Q: What chemical problem does this site pose for a binder?

A: The target, an ArsR family transcriptional regulator from Microbacteriaceae, offers a largely helical surface where exposed isoleucine and valine sit among glutamates, an arginine and a histidine. A binder has to cover the greasy part without stranding the polar groups around it. All structures and binding effects here are computed estimates, and only experiments could confirm them.

Q: These are the sequences.

Target: MHPFEVLAEPVRRRLVEILASGEHTTGELEGVITTEFGVGRTAVQHHLRSLRDAGWIDSRDDWPNRCHHLRHGVIEHIEGYVFDLRRLWDQRVGWNGEEQSPFEPQHTRKGKRGHRRDPDDIWLHALD

Starting minibinder: MSERELAREARRLGREIRRKLGRDMPRSARAALILLRRAPRSPDPKRDYRKAITFFRINLRVHDAKQ

Predicted structure:
């Protein structure tokens, strides 16, 4: 599966973001994701299985928990496609004019997750 | 950890969440702040403090790595 196809799904994208920062239990991931997206625990487990099947995460038992981590090489896999695009861009033919980006540099901005999809009552219940 | 220790840690992390992430924080961080406020009167305050701490730590870890 193409890495951008894996990341196109918002829940999988968030899971990868969290797991890139460290190992987490199923319960921790379910808690965050159900709260943020309003999906059920089964949906989270399906996304985790999709990530495992794609070779992006490994899981280990740490009874009574199960822990997940991003596999070595996943970041490099994603970067490979971006590097391909950069090489194409650097050697592009034709237009070579405007240098201003329509986009702001991302690592100096906080995410805009202000759009409300779930009322407070829903995510309070999901914290269980 | 004792309830007092959990509460102190949860409050410390909650202040850090507000300071670093601000009003655009992910919904799990916002929910954890609400849970923190309600935890003293909940049926299981220690569980609620632990849950809030988990949500705070995940969100702070992701935020700090992006700086």
């Amino acid at each position: 599966m193409h890495p951008f196809e894996v990341l196109a799904e918002p829940v999988r994208r968030r899971l990868v973001e969290i797991l890139a920062s460290g190992e987490h239990t199923t319960g921790e991931l379910e808690g965050v994701i159900t709260t943020e997206f309003g999906v059920g625990r089964t949906a989270v487990q399906h996304h985790l299985r999709s990530l495992r099947d794609a070779g992006w995460i490994d899981s280990r038992d740490d009874w009574p928990n199960r822990c997940h981590h991003l596999r070595h090489g996943v970041i490099e896999h994603i970067e490979g496609y971006v590097f391909d695009l950069r090489r194409l861009w650097d050697q592009r033919v034709g237009w070579n004019g405007e240098e201003q980006s329509p986009f702001e540099p991302q690592h100096t901005r906080k995410g805009k997750r202000g759009h409300r999809r779930d009322p407070d009552d829903i995510w309070l219940h999901a914290l269980d | 950890m004792s309830e007092r220790e959990l509460a102190r840690e949860a409050r410390r992390l909650g202040r850090e969440i507000r300071r670093k992430l601000g009003r655009d924080m992910p919904r799990s961080a916002r929910a954890a702040l609400i849970l923190l406020r309600r935890a003293p009167r909940s049926p299981d305050p220690k569980r609620d403090y632990r849950k809030a701490i988990t949500f705070f730590r995940i969100n702070l870890r992701v935020h700090d790595a992006k700086q």

Where do they meet?

A: Mainly along the binder's third helix, which runs past target Glu17, Ile18, His24 and Val32. Its second helix reaches target Thr35 and Glu36.

Q: The first mutant of the binder has aspartate in place of Met25, glutamate in place of Ile34 and isoleucine in place of Phe56. None of the old residues keeps hold of the target. What happens?

A: It ranks better and becomes the running best. The new side chains make no lasting contact either, but the binder resettles: its Leu35 meets target Thr35, and its Phe55 and Asn59 reach target Glu36. The benefit seems indirect, and no single edit can be credited.

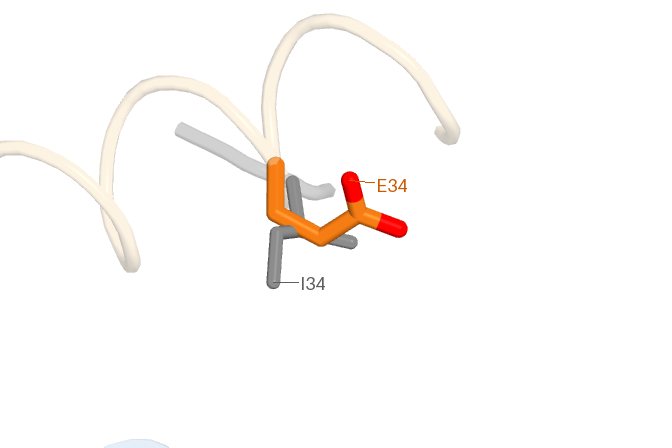
Glutamate in place of Ile34, with old side chains gray, new ones orange and target residues blue, though none is near enough to appear here. These views use one predicted model apiece and draw its polar contacts as dashes; a bond that most other predictions lack is treated as absent in the text.

Q: Next come asparagine in place of Phe55, leucine in place of Ile58 and lysine in place of Val62, all on the third helix. Phe55 rests on target Val32, Thr35 and Glu36, Ile58 on target Ile18, His24 and Val32, and Val62 on target Glu17 and Ile18.

A: The predicted effect is strongly negative, and the binder has no reliable placement. Putting polar groups at two nonpolar contacts probably spoils the cover over the greasy patch.

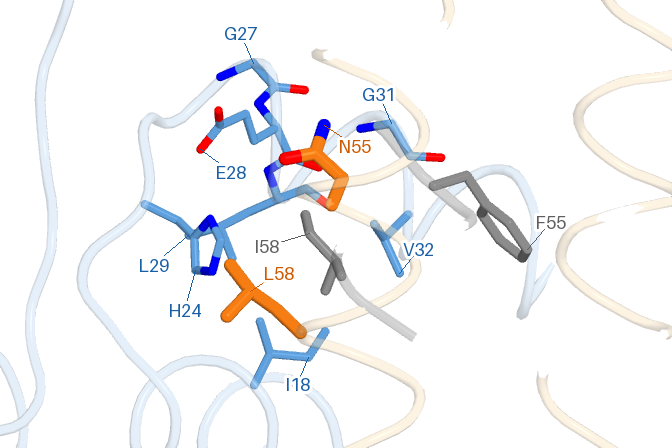
Asparagine in place of Phe55 and leucine in place of Ile58, near target Ile18, His24 and Val32.

Q: What about aspartate in place of Leu35, tryptophan in place of Arg61 and arginine in place of Lys66? Leu35 touches target Thr35, Arg61 hydrogen-bonds to target Ser21 and His24, and Lys66 forms a salt bridge with target Glu17.

A: That mutant ranks far worse, with no convincing complex. Tryptophan may be unable to reproduce the hydrogen bonds, and aspartate brings charge to a nonpolar contact.

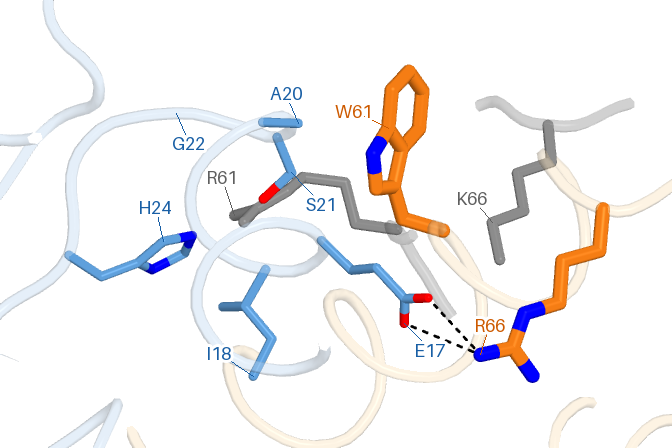
Tryptophan in place of Arg61 and arginine in place of Lys66, near target Glu17, Ser21 and His24.

Q: Take alanine in place of Ser28, glycine in place of Phe55 and proline in place of Val62. Ser28, on the second helix, grazes target Glu36, while the other two flank the nonpolar patch.

A: It ranks far worse, and its position is uncertain. Glycine and proline both tend to destabilize helices, so the third helix may suffer along with its contacts.

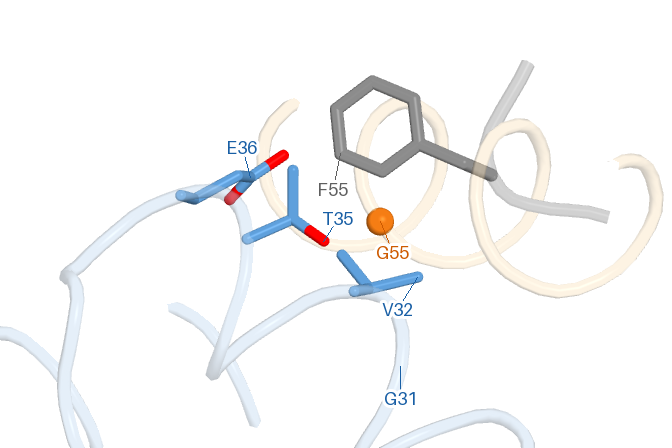
Glycine in place of Phe55, near target Val32, Thr35 and Glu36.

Q: And valine in place of Lys51, threonine in place of Phe55 and histidine in place of Asn59? Lys51 brushes target Gly31 and Thr35, Phe55 covers target Val32, and Asn59 hydrogen-bonds to target Arg14 and Glu36.

A: A large negative effect is predicted, without a trustworthy arrangement. Threonine may be too short and polar to cover that valine, though the other edits could share the blame.

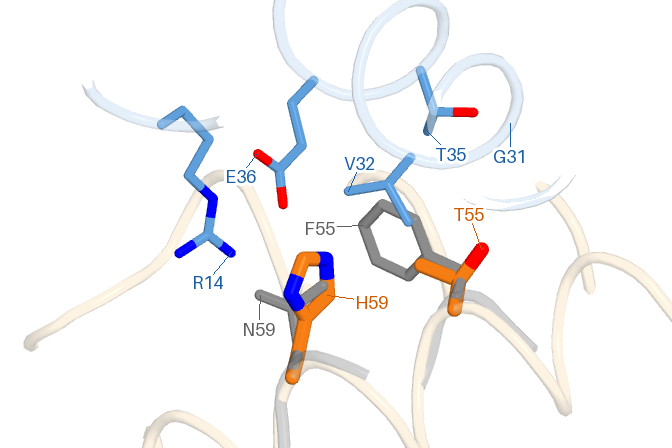
Threonine in place of Phe55 and histidine in place of Asn59, near target Arg14, Val32 and Glu36.

Q: Suppose leucine in place of Phe55, over target Val32, comes with alanine in place of Leu33 and serine in place of Arg41, two second-helix residues without lasting target contacts.

A: The ranking is essentially unchanged, so the running best stays. Leu55 keeps target Val32 and Thr35 but loses Glu36. The binder moves, and its Ala33 and first helix meet the target's tail around Trp123, perhaps offsetting contacts lost by binder Ile58 and Val62.

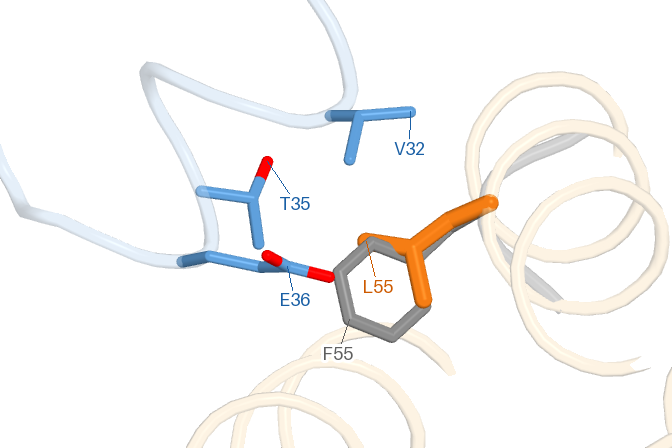
Leucine in place of Phe55, near target Val32, Thr35 and Glu36.

Q: What if leucine in place of Phe55 is paired with threonine in place of Ser28, which skims target Glu36?

A: This ranks worse. Thr28 still only skims that glutamate, and Leu55 again lets go of it. Binder Leu35, Ile58 and Val62 lose target Thr35, Val32 and Ile18 respectively, suggesting a looser fit.

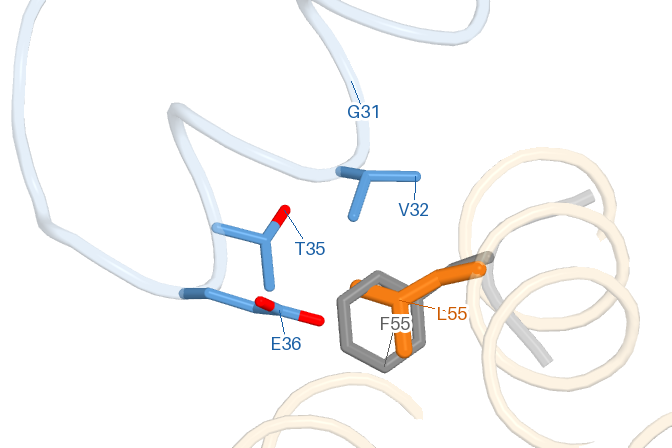
Leucine in place of Phe55, beside target Gly31, Val32, Thr35 and Glu36.

Q: Now threonine in place of Ser28, at the edge of target Glu36, joins alanine in place of Leu36, which has no regular partner on the target.

A: The predicted effect is negative. Neither new residue holds the target. Binder Asn59 loses its hydrogen bond to target Glu36, and binder Arg27 approaches target Arg14, where like charges may repel. Thr28 is a suspect in both mutants, but neither isolates it.

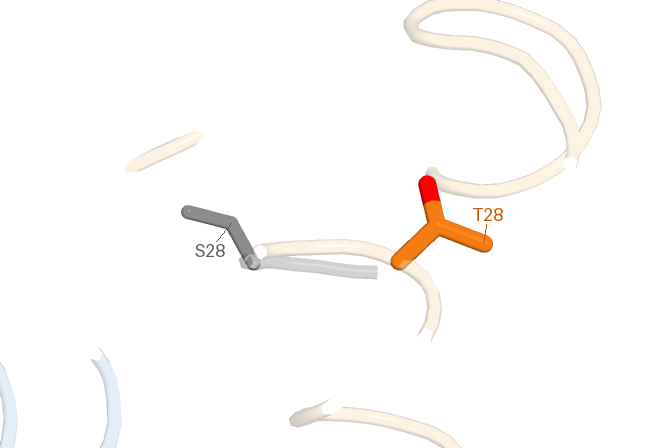
Threonine in place of Ser28, with no target residue near enough to show.

Q: How about lysine in place of Pro45, leucine in place of Phe55 and glutamine in place of Asn59? Pro45 is off the interface, Phe55 lies on target Val32, and Asn59 links target Arg14 and Glu36.

A: It ranks far worse and finds no dependable binding position. Glutamine's extra length might misplace the amide, or losing proline might disturb the start of the third helix.

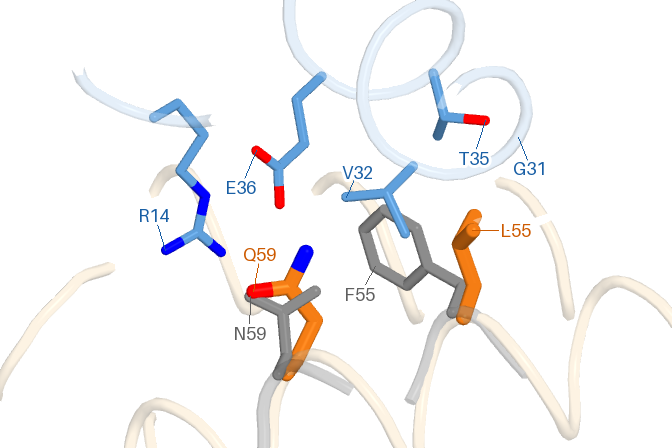
Leucine in place of Phe55 and glutamine in place of Asn59, near target Arg14, Val32 and Glu36.

Q: Consider lysine in place of Glu34, tyrosine in place of Leu35 and phenylalanine in place of Tyr49. Only Leu35 has a regular partner, target Thr35.

A: The predicted effect is strongly negative, leaving the docking unresolved. Tyrosine could crowd that threonine, and the charge reversal could make an already basic binder less stable.

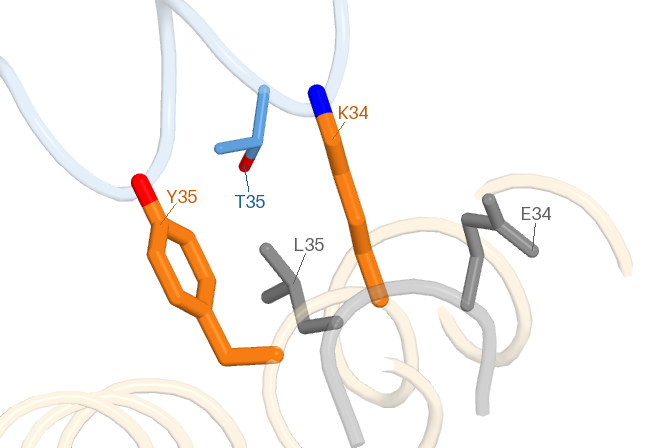
Tyrosine in place of Leu35 and lysine in place of Glu34, with target Thr35.

Q: Then there is valine in place of Ser28, methionine in place of Arg61 and histidine in place of Val62. The old residues meet target Glu36, target Ser21 and His24, and target Glu17 and Ile18, in that order.

A: Far worse is how it ranks, with no clear bound arrangement. Methionine cannot donate arginine's hydrogen bonds, and histidine probably suits target Ile18 less than a compact valine.

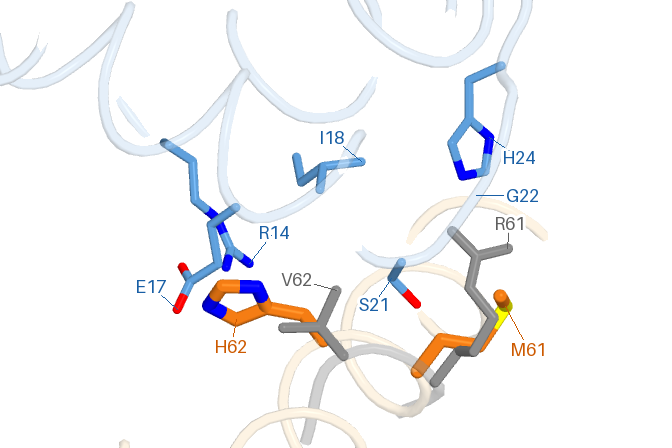
Methionine in place of Arg61 and histidine in place of Val62, near target Glu17, Ile18, Ser21 and His24.

Q: What of leucine in place of Phe55 with methionine in place of Asn59? Phe55 spans target Val32, Thr35 and Glu36, and Asn59 bonds to target Arg14 and Glu36.

A: The mutant ranks far worse, and the binder cannot be placed with confidence. Methionine gives up asparagine's hydrogen bonds, and in this setting nothing appears to compensate.

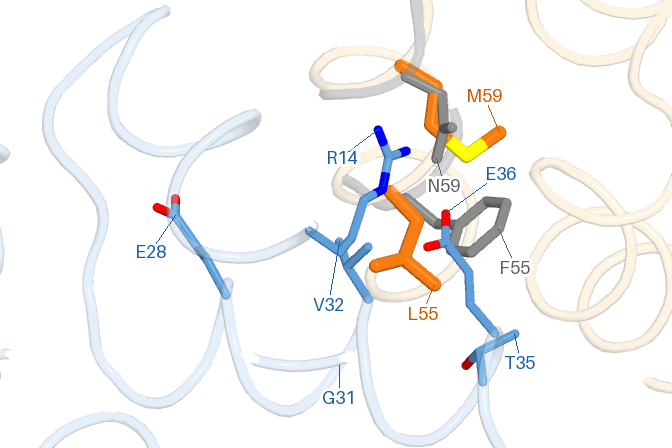
Leucine in place of Phe55 and methionine in place of Asn59, near target Arg14, Val32 and Glu36.

Q: Next is phenylalanine in place of Ala31, phenylalanine in place of Arg47 and aspartate in place of Asn59. Ala31 lightly touches target Thr35, Arg47 lies near the like charge of target Arg41, and Asn59 bonds to target Arg14 and Glu36.

A: Its predicted effect is heavily negative, and no credible complex emerges. Aspartate may repel target Glu36, and a ring may not fit where alanine sat.

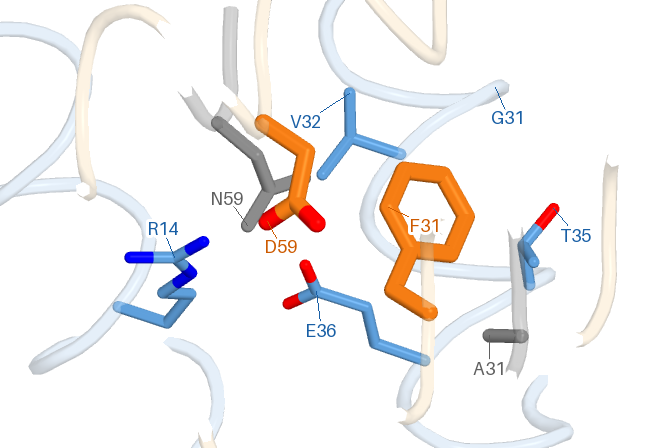
Phenylalanine in place of Ala31 and aspartate in place of Asn59, near target Arg14, Thr35 and Glu36.

Q: What about leucine in place of Phe55, methionine in place of Asn59 and lysine in place of Arg61? The first two old residues share target Glu36, and Arg61 bonds to target Ser21 and His24.

A: This ranks far better and becomes the running best. The binder shifts so that Leu55 lies against target Glu28, Gly31 and Val32, with Met59 also on that valine. Lys61 hydrogen-bonds to target His24 and the backbone of target Ser21. Only the lysine separates this from the leucine and methionine pair, so it is decisive in this combination. Its slimmer tip perhaps lets the helix settle where both can reach the valine.

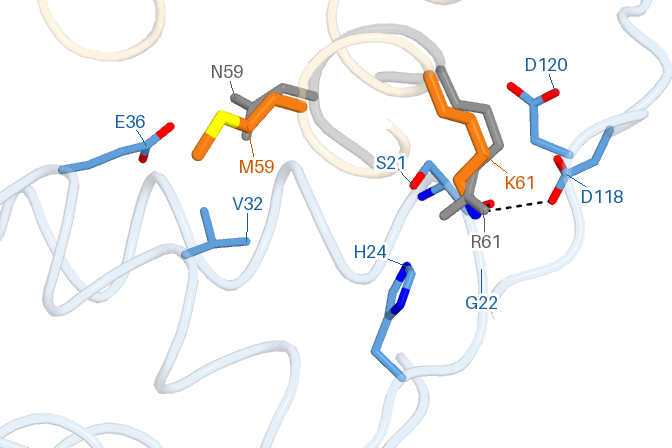
Lysine in place of Arg61 and methionine in place of Asn59, near target Ser21, His24 and Val32.

Q: From there, take leucine in place of Arg50, which is off the interface, and valine in place of Ile58, which sits against target His24, Glu28 and Val32.

A: The predicted effect is strongly negative. The binder moves, but Val58 keeps the same partners and Leu50 gains none, so the contacts don't explain it. The smaller valine may fill the space less well.

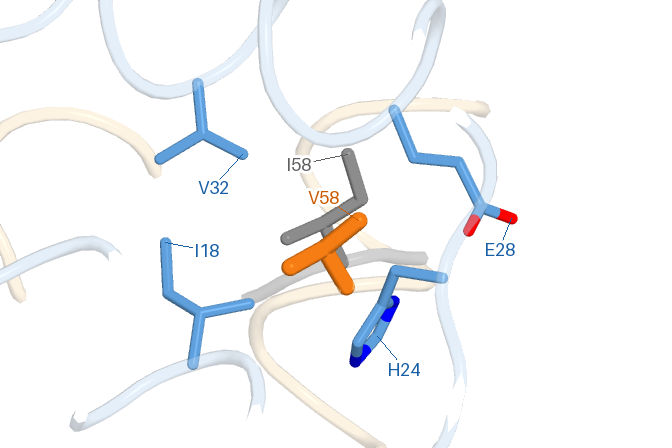
Valine in place of Ile58, among target Ile18, His24, Glu28 and Val32.

Q: And methionine in place of Leu21 on the first helix, with glutamate in place of Asp48 on the third? Neither old residue stays in touch with the target.

A: It ranks better, and both edits join the running best. The binder adjusts its position, though neither new residue engages the target. Glutamate generally favors helices more than aspartate does, so the gain may be internal.

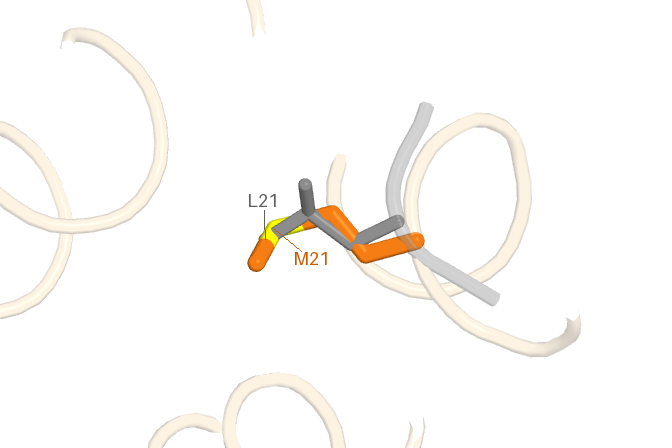
Methionine in place of Leu21, with no target residue close enough to draw.

Q: Suppose aspartate in place of Glu48, phenylalanine in place of Leu55 and lysine's predecessor, arginine, in place of Lys61. Glu48 is off the interface, Leu55 touches target Glu28, Gly31 and Val32, and Lys61 holds target Ser21.

A: That ranks far worse. Phe55 returns to target Val32, Thr35 and Glu36, while Arg61 bonds to target Ile18, Ser21 and His24, and binder Ala31 loses target Glu36. Added hydrogen bonds do not rescue it, perhaps because the bulkier pair fits poorly alongside Met59.

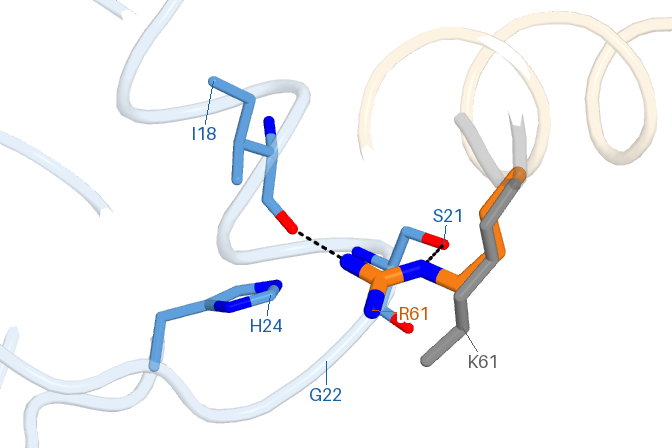
Arginine in place of Lys61, near target Ile18, Ser21 and His24.

Q: What about tyrosine in place of Arg27, leucine in place of Ile58 and isoleucine in place of Met59? Arg27 leans on target Glu36 and Phe37, and the other two share target Val32.

A: A large negative effect is predicted, with the binder's location left in doubt. Tyrosine removes a positive charge beside a glutamate, and the altered branching may upset the fit around the valine.

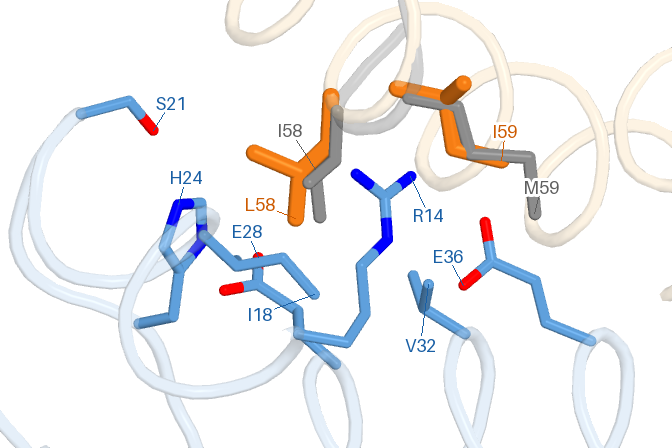
Leucine in place of Ile58 and isoleucine in place of Met59, near target His24, Glu28 and Val32.

Q: Which design is best overall?

A: The one carrying Met21, Asp25, Glu34, Glu48, Leu55, Ile56, Met59 and Lys61. It ranks far better than the start, and its interface is predicted with confidence.

Final minibinder: MSERELAREARRLGREIRRKMGRDDPRSARAALELLRRAPRSPDPKREYRKAITLIRIMLKVHDAKQ

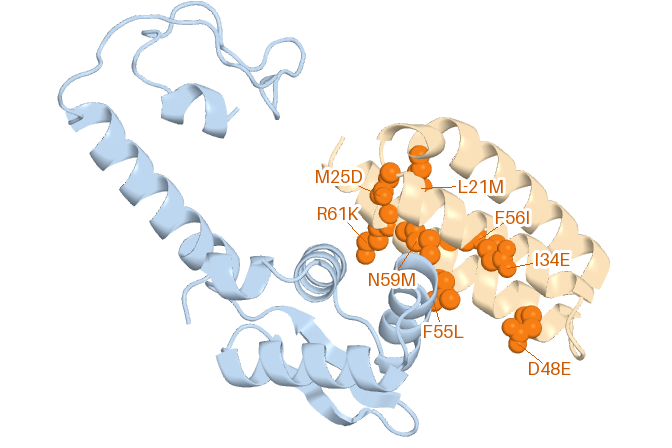
The whole final complex, with the target pale blue, the binder pale orange and side chains that differ from the start as orange spheres.

Q: So what does this target want from a binder?

A: The predictions favor an aliphatic cluster of binder Leu55, Ile58 and Met59 around target Val32, with binder Val62 against target Glu17 and Ile18. The leucine and methionine pay off when accompanied by Lys61, which bonds to the backbone of target Ser21. At the edges, the favored design pairs Lys66 with target Glu17 and lays Arg27 against target Glu36 and Phe37. Its small Ser28 hydrogen-bonds to target Arg14 and Glu36, while its Ala31 and Leu35 cover target Thr35.

The predictions disfavor mutants with polar or tiny residues at binder position 55, helix breakers in the third helix, replacements for Ile58 or Val62, or residues at 61 other than lysine or arginine. Those edits all came in groups, so each warning is tentative. Side chains here are best judged together, since one conservative edit can reverse the predicted effect of its neighbors.